Q: A tryptophan sits on a helix of the target, a spermidine synthase from Betaproteobacteria, close to a short strand. How does a 65-residue minibinder meet this site?

Target sequence: MKAAPAPSSAPLPEVNFSDQGDVRSLHLGTIWIQGSMRLSAPFDIELEYVQRMMAWLLFVDPASVAKRHAMQLGLGAAALTKFCHRKLRMAKVTAIELNPQVVAACRLWFKLPADDARLSVVLGDAAEVAAHAHWRGQVDALQVDLYDHEAAAPVLDSEPFYRDCRSLLTEDGCMTVNLFGRSSSYERSLRHIQGAFGIEAVWAFRPTREGNIIVLALRTPAHPERAALVARAEAVEARWGLPARKWLRVFKPA

Starting binder: SKQKLLLRGYDATYEIEKVKDPDGNKYKVLIITARLKKDPKNVTRHMFMYYADEPVGDPEALIKR

Predicted starting complex, target first:
């Protein structure tokens, strides 16, 4: 079992970011993009894989979204946090980030709003938060995007971590996880998610062009009929501008 | 203040800004701007964040990464 590093001496990756045209991108010591923001529309979601992290919207009544709680494990460039807070206007948005420089960069350069009655950005370890009894049963949409100084955080290969994540969810809540398509690493993580949630609870996208695979796992398994999914996707597009109808071509039970 | 960087095919400069976050923590940001000579609308910026007491990286070395 891999636990988050405990002590203050563990190095965190350097934080850098780049602008190209209308897009600002966050980097953590590599050329890999950890998140992006469209400068002309900073509260929209620029990156396709990040948009797919909103697939939980296909499994809830659109009218109920504003009453729900989203939690992000890993802040990235704050795209999900900002979208949930400003576009979805969710009742509670909690973002957990280990690296204080990432939080500072998001506030200074990625338009992350100050905390308010509906938004809390918390310095903390994702595994520790997931295991903490305080949050049990409180999260409607858990969004996991954990890239520190490596391509994949070690907890993404840990079934106990996913059992902890499941424990955070409300009865109709779900988790979405950003994975990379290295076939053996992805396959192990998928099996761990299936072990924690049950195979009937798990859906997955095909990889993006960049190789990101978004996996969705429901606290309570659901397999809506395709006509119902189409109707939900249309509502999501009309309300929030996300490309939800396109998701249905590449998003299936795993 | 901006200083010139040598980068083939580009008009490139760097500068260092001091910034403070909402909690009062101080940082330095090295900003490298590169404009493609053949297409001056093509501008990229690369920004490297440092703690206030941390040495700033060498712009020549960083732009080659």
């Amino acid at each position: 079992m891999k636990a988050a590093p405990a002590p203050s001496s563990a190095p965190l990756p350097e934080v850098n970011f780049s602008d190209q045209g209308d897009v600002r991108s966050l980097h953590l010591g590599t050329i890999w993009i950890q998140g992006s923001m469209r400068l002309s529309a900073p509260f929209d979601i620029e990156l396709e894989y990040v948009q797919r992290m909103m697939a939980w919207l296909l499994f809830v009544d659109p009218a109920s979204v504003a009453k729900r709680h989203a939690m992000q494990l890993g802040l990235g460039a704050a795209a999900l946090t900002k979208f949930c807070h400003r576009k979805l206007r969710m009742a509670k948005v909690t973002a957990i980030e280990l690296n204080p420089q990432v939080v500072a960069a998001c506030r200074l350069w990625f338009k992350l709003p100050a905390d308010d009655a509906r938004l809390s950005v918390v310095l903390g370890d994702a595994a520790e938060v997931a295991a903490h009894a305080h949050w049990r049963g409180q999260v409607d949409a858990l969004q996991v995007d954990l890239y520190d100084h490596e391509a994949a955080a070690p907890v993404l290969d840990s079934e106990p971590f996913y059992r902890d994540c499941r424990s955070l969810l409300t009865e109709d809540g779900c988790m979405t996880v950003n994975l990379f398509g290295r076939s053996s690493s992805y396959e192990r993580s998928l099996r761990h998610i299936q072990g924690a949630f049950g195979i009937e609870a798990v859906w997955a996208f095909r990889p993006t062009r960049e190789g990101n695979i978004i996996v969705l796992a429901l606290r309570t398994p659901a397999h809506p009929e395709r006509a119902a999914l189409v109707a939900r996707a249309e509502a999501v597009e009309a309300r929030w501008g996300l490309p939800a109808r396109k998701w249905l071509r590449v998003f299936k039970p795993a | 203040s901006k200083q010139k960087l040598l980068l083939r095919g580009y008009d490139a400069t760097y500068e260092i800004e001091k910034v403070k976050d909402p909690d009062g923590n101080k940082y330095k940001v090295l900003i490298i701007t590169a404009r493609l000579k053949k297409d001056p609308k093509n501008v990229t910026r690369h920004m490297f964040m440092y703690y206030a007491d941390e040495p700033v990286g060498d712009p020549e070395a960083l732009i080659k990464r």

A: All structures and binding outcomes here are computed predictions, not measurements. The binder's third strand forms backbone hydrogen bonds with target Val15, Phe17 and Asp19. Its first two strands rest against the helix carrying target Ala104, Leu108 and Trp109.

Q: The first mutant changes the binder's valine 19 to alanine, methionine 47 to phenylalanine and tyrosine 51 to leucine. How does its binding compare with the start?

A: It is predicted to bind better, and becomes the parent sequence. Ala19 keeps target Trp109 but releases Leu108, while Leu51 only grazes target Gln101. Phe47 stays against target Phe17 and trades Ser18 for Asp19. Pairing two aromatic rings may help, but no change is isolated.

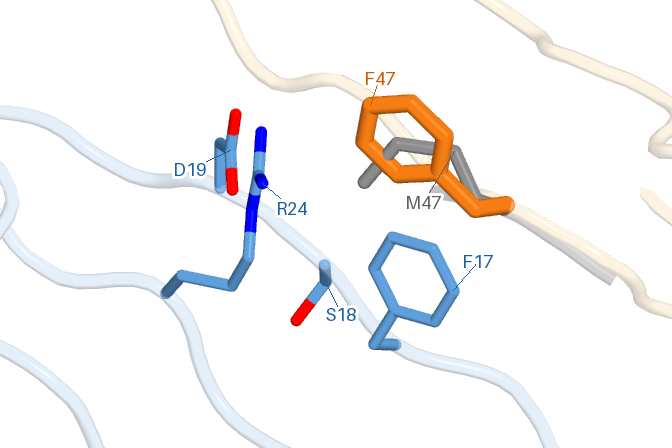
Methionine 47 to phenylalanine near target Phe17 and Asp19, with the old side chain gray, the new orange and the target blue. Dashes in these pictures mark polar contacts in a single prediction; the text counts only contacts that most of the models share.

Q: Do aspartate 21 to valine, arginine 45 to tyrosine and phenylalanine 48 to tyrosine favour binding?

A: They strongly disfavour it in the prediction. In the parent, Asp21 touches target Leu108, Arg45 pairs with Asp19's backbone and Phe48 lies against Asn16. The mutant cannot be placed reliably, so the cause is unclear.

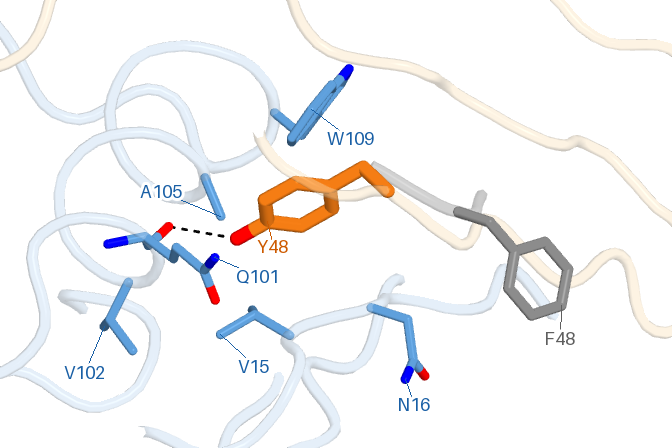
Phenylalanine 48 to tyrosine near target Val15 and Asn16.

Q: Do alanine 19 to tryptophan and aspartate 23 to phenylalanine tighten or loosen the complex?

A: They loosen the modelled complex. Trp19 reaches target Leu108 as well as Trp109, while position 23 still only brushes Arg107. The large ring may crowd the helix, or Phe23 may leave a greasy group exposed.

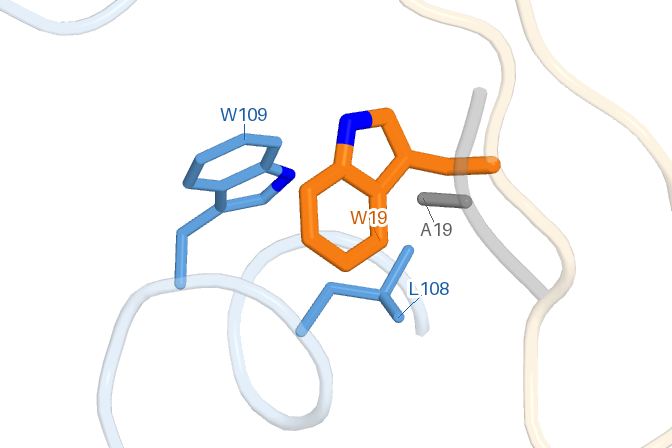
Alanine 19 to tryptophan beside target Leu108 and Trp109.

Q: With alanine 19 to leucine, phenylalanine 47 to tyrosine and methionine 49 to alanine, would the complex be more or less stable?

A: Less stable, by prediction. Leu19 adds target Leu108, and Tyr47 gains a hydrogen bond to target Asp19. But Met49 spans target Val15, Gln101, Ala104, Ala105 and Trp109, and Ala49 retains only Trp109. Binder Pro22 and Tyr27 also lose their helix contacts. A hollow at position 49 is a plausible cause.

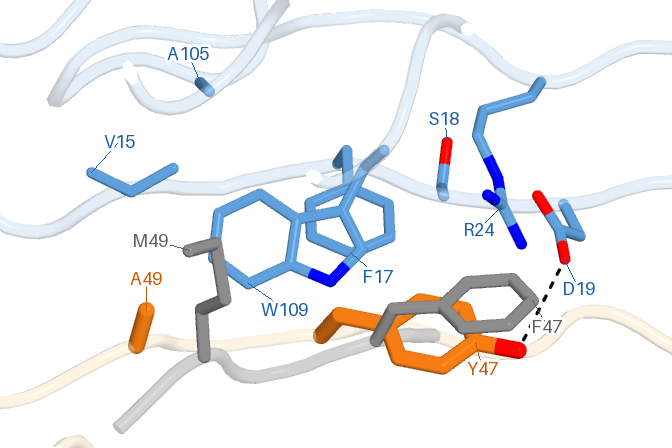
Phenylalanine 47 to tyrosine and methionine 49 to alanine near target Phe17, Asp19 and Trp109.

Q: After valine 43 to arginine and phenylalanine 48 to leucine, how does binding compare with the parent sequence?

A: It is predicted to be far worse, with no dependable binding arrangement. Val43 only skims the target around Gln20, whereas Phe48 rests on Asn16. Its ring may support the pairing strand, though the bulky, charged arginine could equally be responsible.

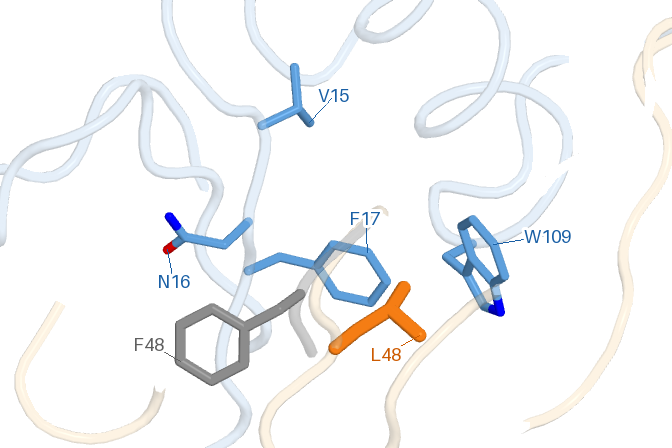
Phenylalanine 48 to leucine, overlaid on the parent's pose, near target Asn16 and Phe17.

Q: Do tyrosine 27 to lysine, phenylalanine 47 to aspartate and phenylalanine 48 to tryptophan favour or disfavour binding?

A: They heavily disfavour predicted binding, leaving the binder's position uncertain. Charges replace the rings that cover target Ala104 and Phe17, and Asp47 might repel target Asp19. Tryptophan's effect beside target Asn16 cannot be separated out.

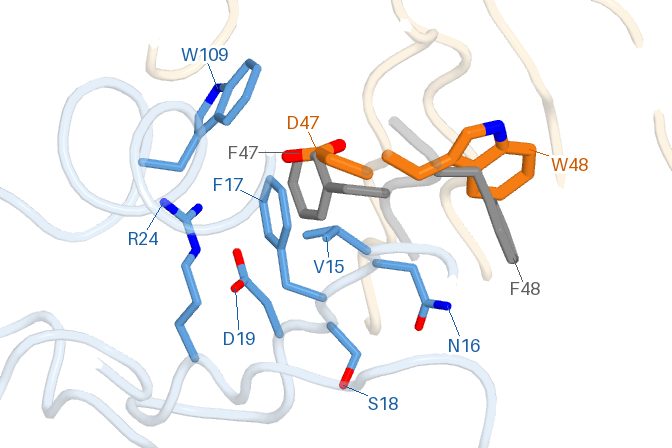
Phenylalanine 47 to aspartate and phenylalanine 48 to tryptophan, overlaid on the parent's pose, near target Asn16, Phe17 and Asp19.

Q: Is the complex tighter or looser with aspartate 21 to glutamate, arginine 45 to glutamate and arginine 65 to glycine?

A: Much looser in the model, and the binder shifts. Glu21 loses target Leu108, which Glu45 now touches instead of pairing with Asp19. Gly65 gives up a salt bridge to target Glu14. Removing two positive charges and adding a negative one probably suits this acidic stretch poorly.

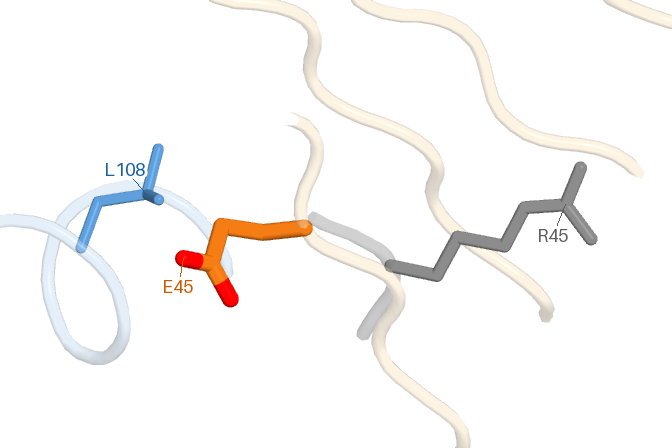
Arginine 45 to glutamate near target Leu108, with the old binder overlaid on the new pose.

Q: Would methionine 49 to leucine make the complex more or less stable?

A: It is predicted to be about equally stable, and the parent keeps methionine. Leu49 holds target Val15 and Trp109 and makes a backbone hydrogen bond to Val15, but loses Gln101, Ala104 and Ala105. A similarly sized hydrophobic side chain seems sufficient.

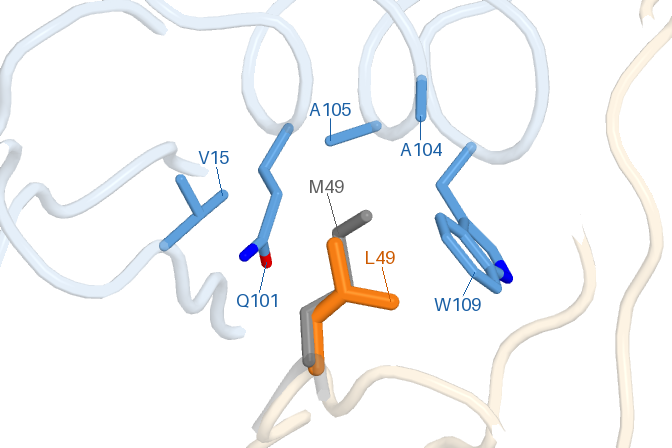
Methionine 49 to leucine among target Val15, Ala105 and Trp109.

Q: How does a mutant with glutamine 3 to tyrosine and lysine 64 to isoleucine compare in binding?

A: It is expected to bind better, and becomes the parent sequence. Gln3 has no lasting contact, whereas Tyr3 lies across target Asn16, Gly29, Thr30 and Ile31. Position 64 engages the target in neither form, so the ring is the likelier contributor. Binder Glu54 also comes near the like-charged target Glu14.

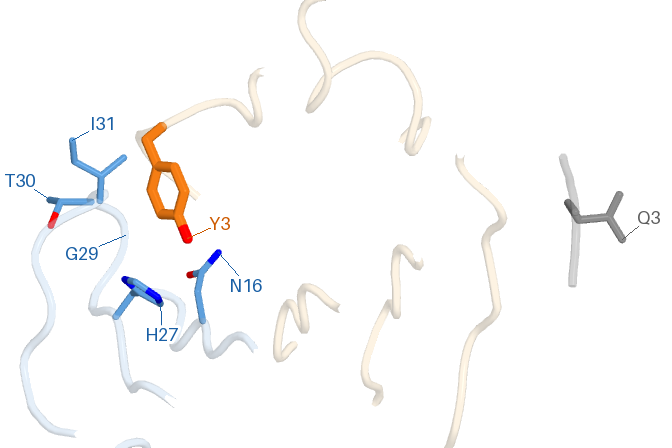
Glutamine 3 to tyrosine near target Asn16, Gly29, Thr30 and Ile31, with the old binder overlaid on the new pose.

Q: Do tyrosine 27 to phenylalanine, valine 29 to tyrosine and glutamate 54 to lysine favour binding?

A: The prediction strongly disfavours them and gives no trustworthy placement. Lys54 should in principle remove the repulsion with target Glu14. However, Tyr29 may be too large for valine's place against target Trp109, and position 27 loses its hydroxyl beside Ala104 and Leu108.

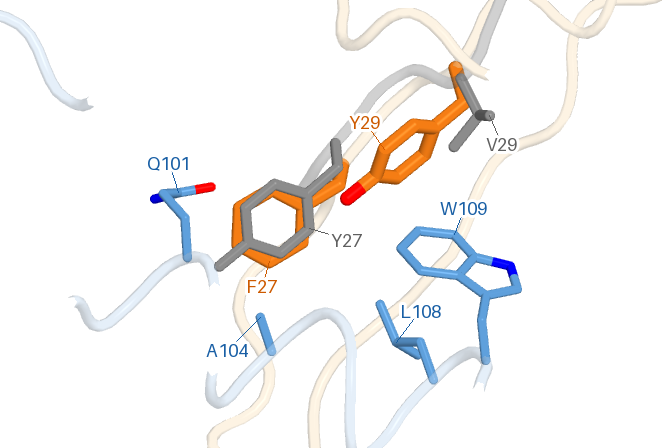
Valine 29 to tyrosine and tyrosine 27 to phenylalanine, overlaid on the parent's pose, near target Leu108 and Trp109.

Q: Do tyrosine 27 to phenylalanine, methionine 49 to tryptophan and leucine 51 to asparagine tighten or loosen the complex?

A: They loosen the computed complex. Phe27 trades target Ala104 for Trp109, Trp49 leaves Gln101 for Asn16 and Phe17, and Asn51 holds nothing steadily. The binder moves, gaining contacts with target Ser18 and Gln20 while its Ala19, Pro22 and Thr44 lose theirs. Tryptophan's bulk may force that move.

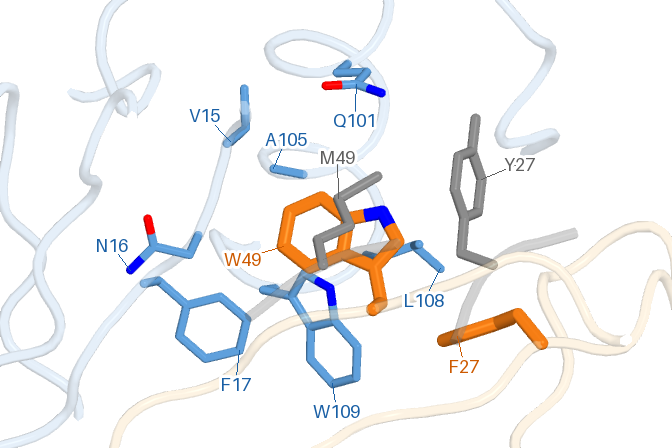
Methionine 49 to tryptophan and tyrosine 27 to phenylalanine near target Phe17, Leu108 and Trp109.

Q: With valine 29 to leucine, would the complex be more or less stable?

A: More stable in the prediction, so this becomes the parent sequence. Leu29 keeps target Trp109 and also reaches Phe17, and binder Glu54 no longer sits near target Glu14. One extra carbon probably fills the space between the two target rings.

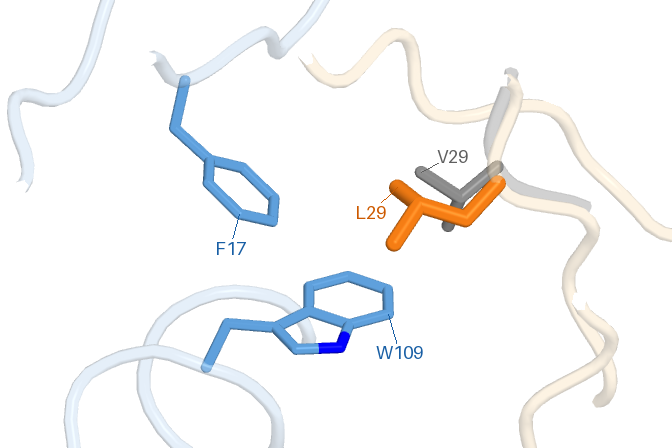
Valine 29 to leucine beside target Phe17 and Trp109.

Q: After alanine 19 to isoleucine and methionine 49 to isoleucine, how does binding compare?

A: It is predicted to be far worse. Ile19 hardly meets target Trp109, and Ile49 keeps Trp109 but swaps Val15 and Gln101 for Phe17, losing its backbone hydrogen bond. The binder shifts, and its Lys2 and Tyr3 lose contacts. Branching next to the backbone may fit poorly here.

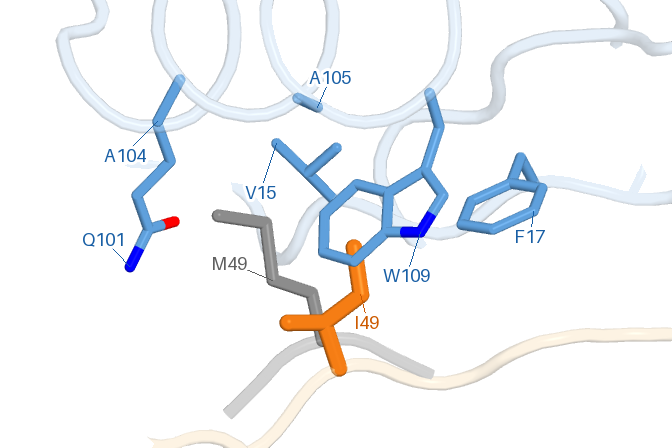
Methionine 49 to isoleucine near target Val15, Phe17 and Trp109.

Q: Do tyrosine 3 to glutamine and phenylalanine 47 to valine favour or disfavour binding?

A: They greatly disfavour predicted binding. Gln3 abandons the target's Gly29 to Ile31 loop, and Val47 keeps target Phe17 but loses Ser18 and Asp19. The binder shifts, its Ala19 and Tyr27 losing helix contacts, and a new salt bridge from Arg45 to target Asp19 does not compensate. Both rings may act as anchors.

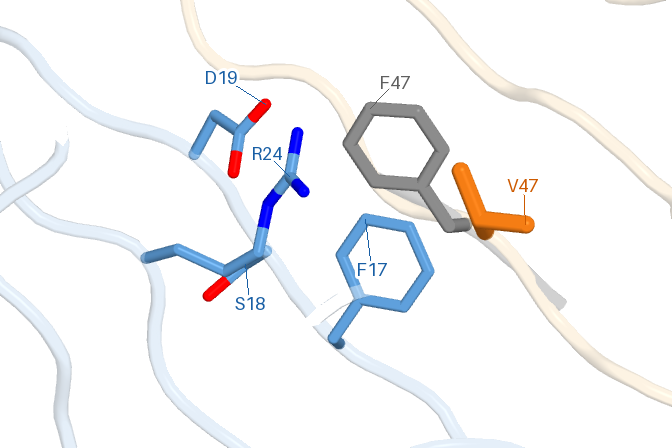
Phenylalanine 47 to valine near target Phe17, Ser18 and Asp19.

Q: Do lysine 2 to arginine, tyrosine 3 to phenylalanine and phenylalanine 47 to tyrosine tighten or loosen the complex?

A: They tighten the modelled complex and are kept. Arg2 preserves the salt bridge to target Glu14. Phe3 releases Asn16 but still covers the target loop and adds a backbone hydrogen bond to Glu14. Tyr47 leaves Ser18, stays on Phe17 and hydrogen-bonds to Asp19. That bond also appears in the weaker Ala49 mutant, so it guarantees no gain.

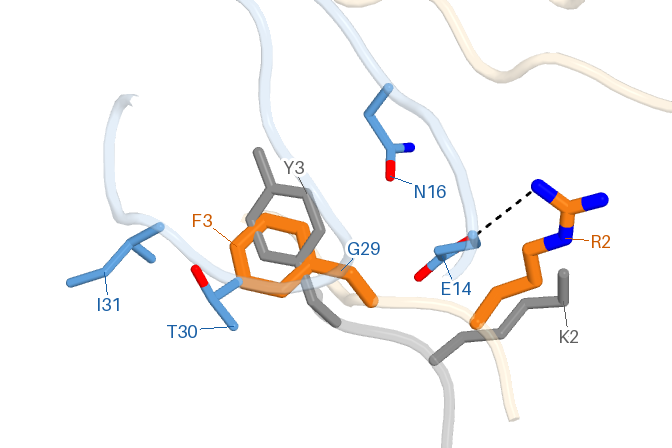
Tyrosine 3 to phenylalanine and lysine 2 to arginine near target Glu14, Gly29, Thr30 and Ile31.

Q: Which design is best overall?

A: This last mutant, predicted with a confident interface to bind far better than the start. It carries Arg2, Phe3, Ala19, Leu29, Tyr47, Leu51 and Ile64.

Final binder: SRFKLLLRGYDATYEIEKAKDPDGNKYKLLIITARLKKDPKNVTRHYFMYLADEPVGDPEALIIR

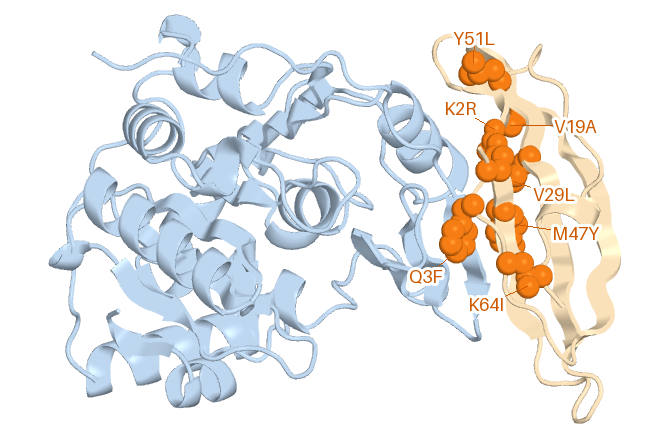
The final complex, with the target pale blue, the binder pale orange and side chains differing from the start as orange spheres.

Q: What does this target want from a binder?

A: The predictions favour a strand paired with target Val15, Phe17 and Asp19 through binder positions 49, 47 and 45. They favour an aromatic ring at 47 over target Phe17, another at 3 on the Gly29 to Ile31 loop, and a positive charge at 2 facing Glu14. Around target Trp109, they favour leucine at 29, methionine or leucine at 49, and a small residue at 19.

Mutants that enlarge Ala19, put alanine, isoleucine or tryptophan at 49, or replace Asp21, Tyr27, Arg45 or Phe48 all fare worse in prediction. Those changes come in combinations, so each is a caution rather than an established cause.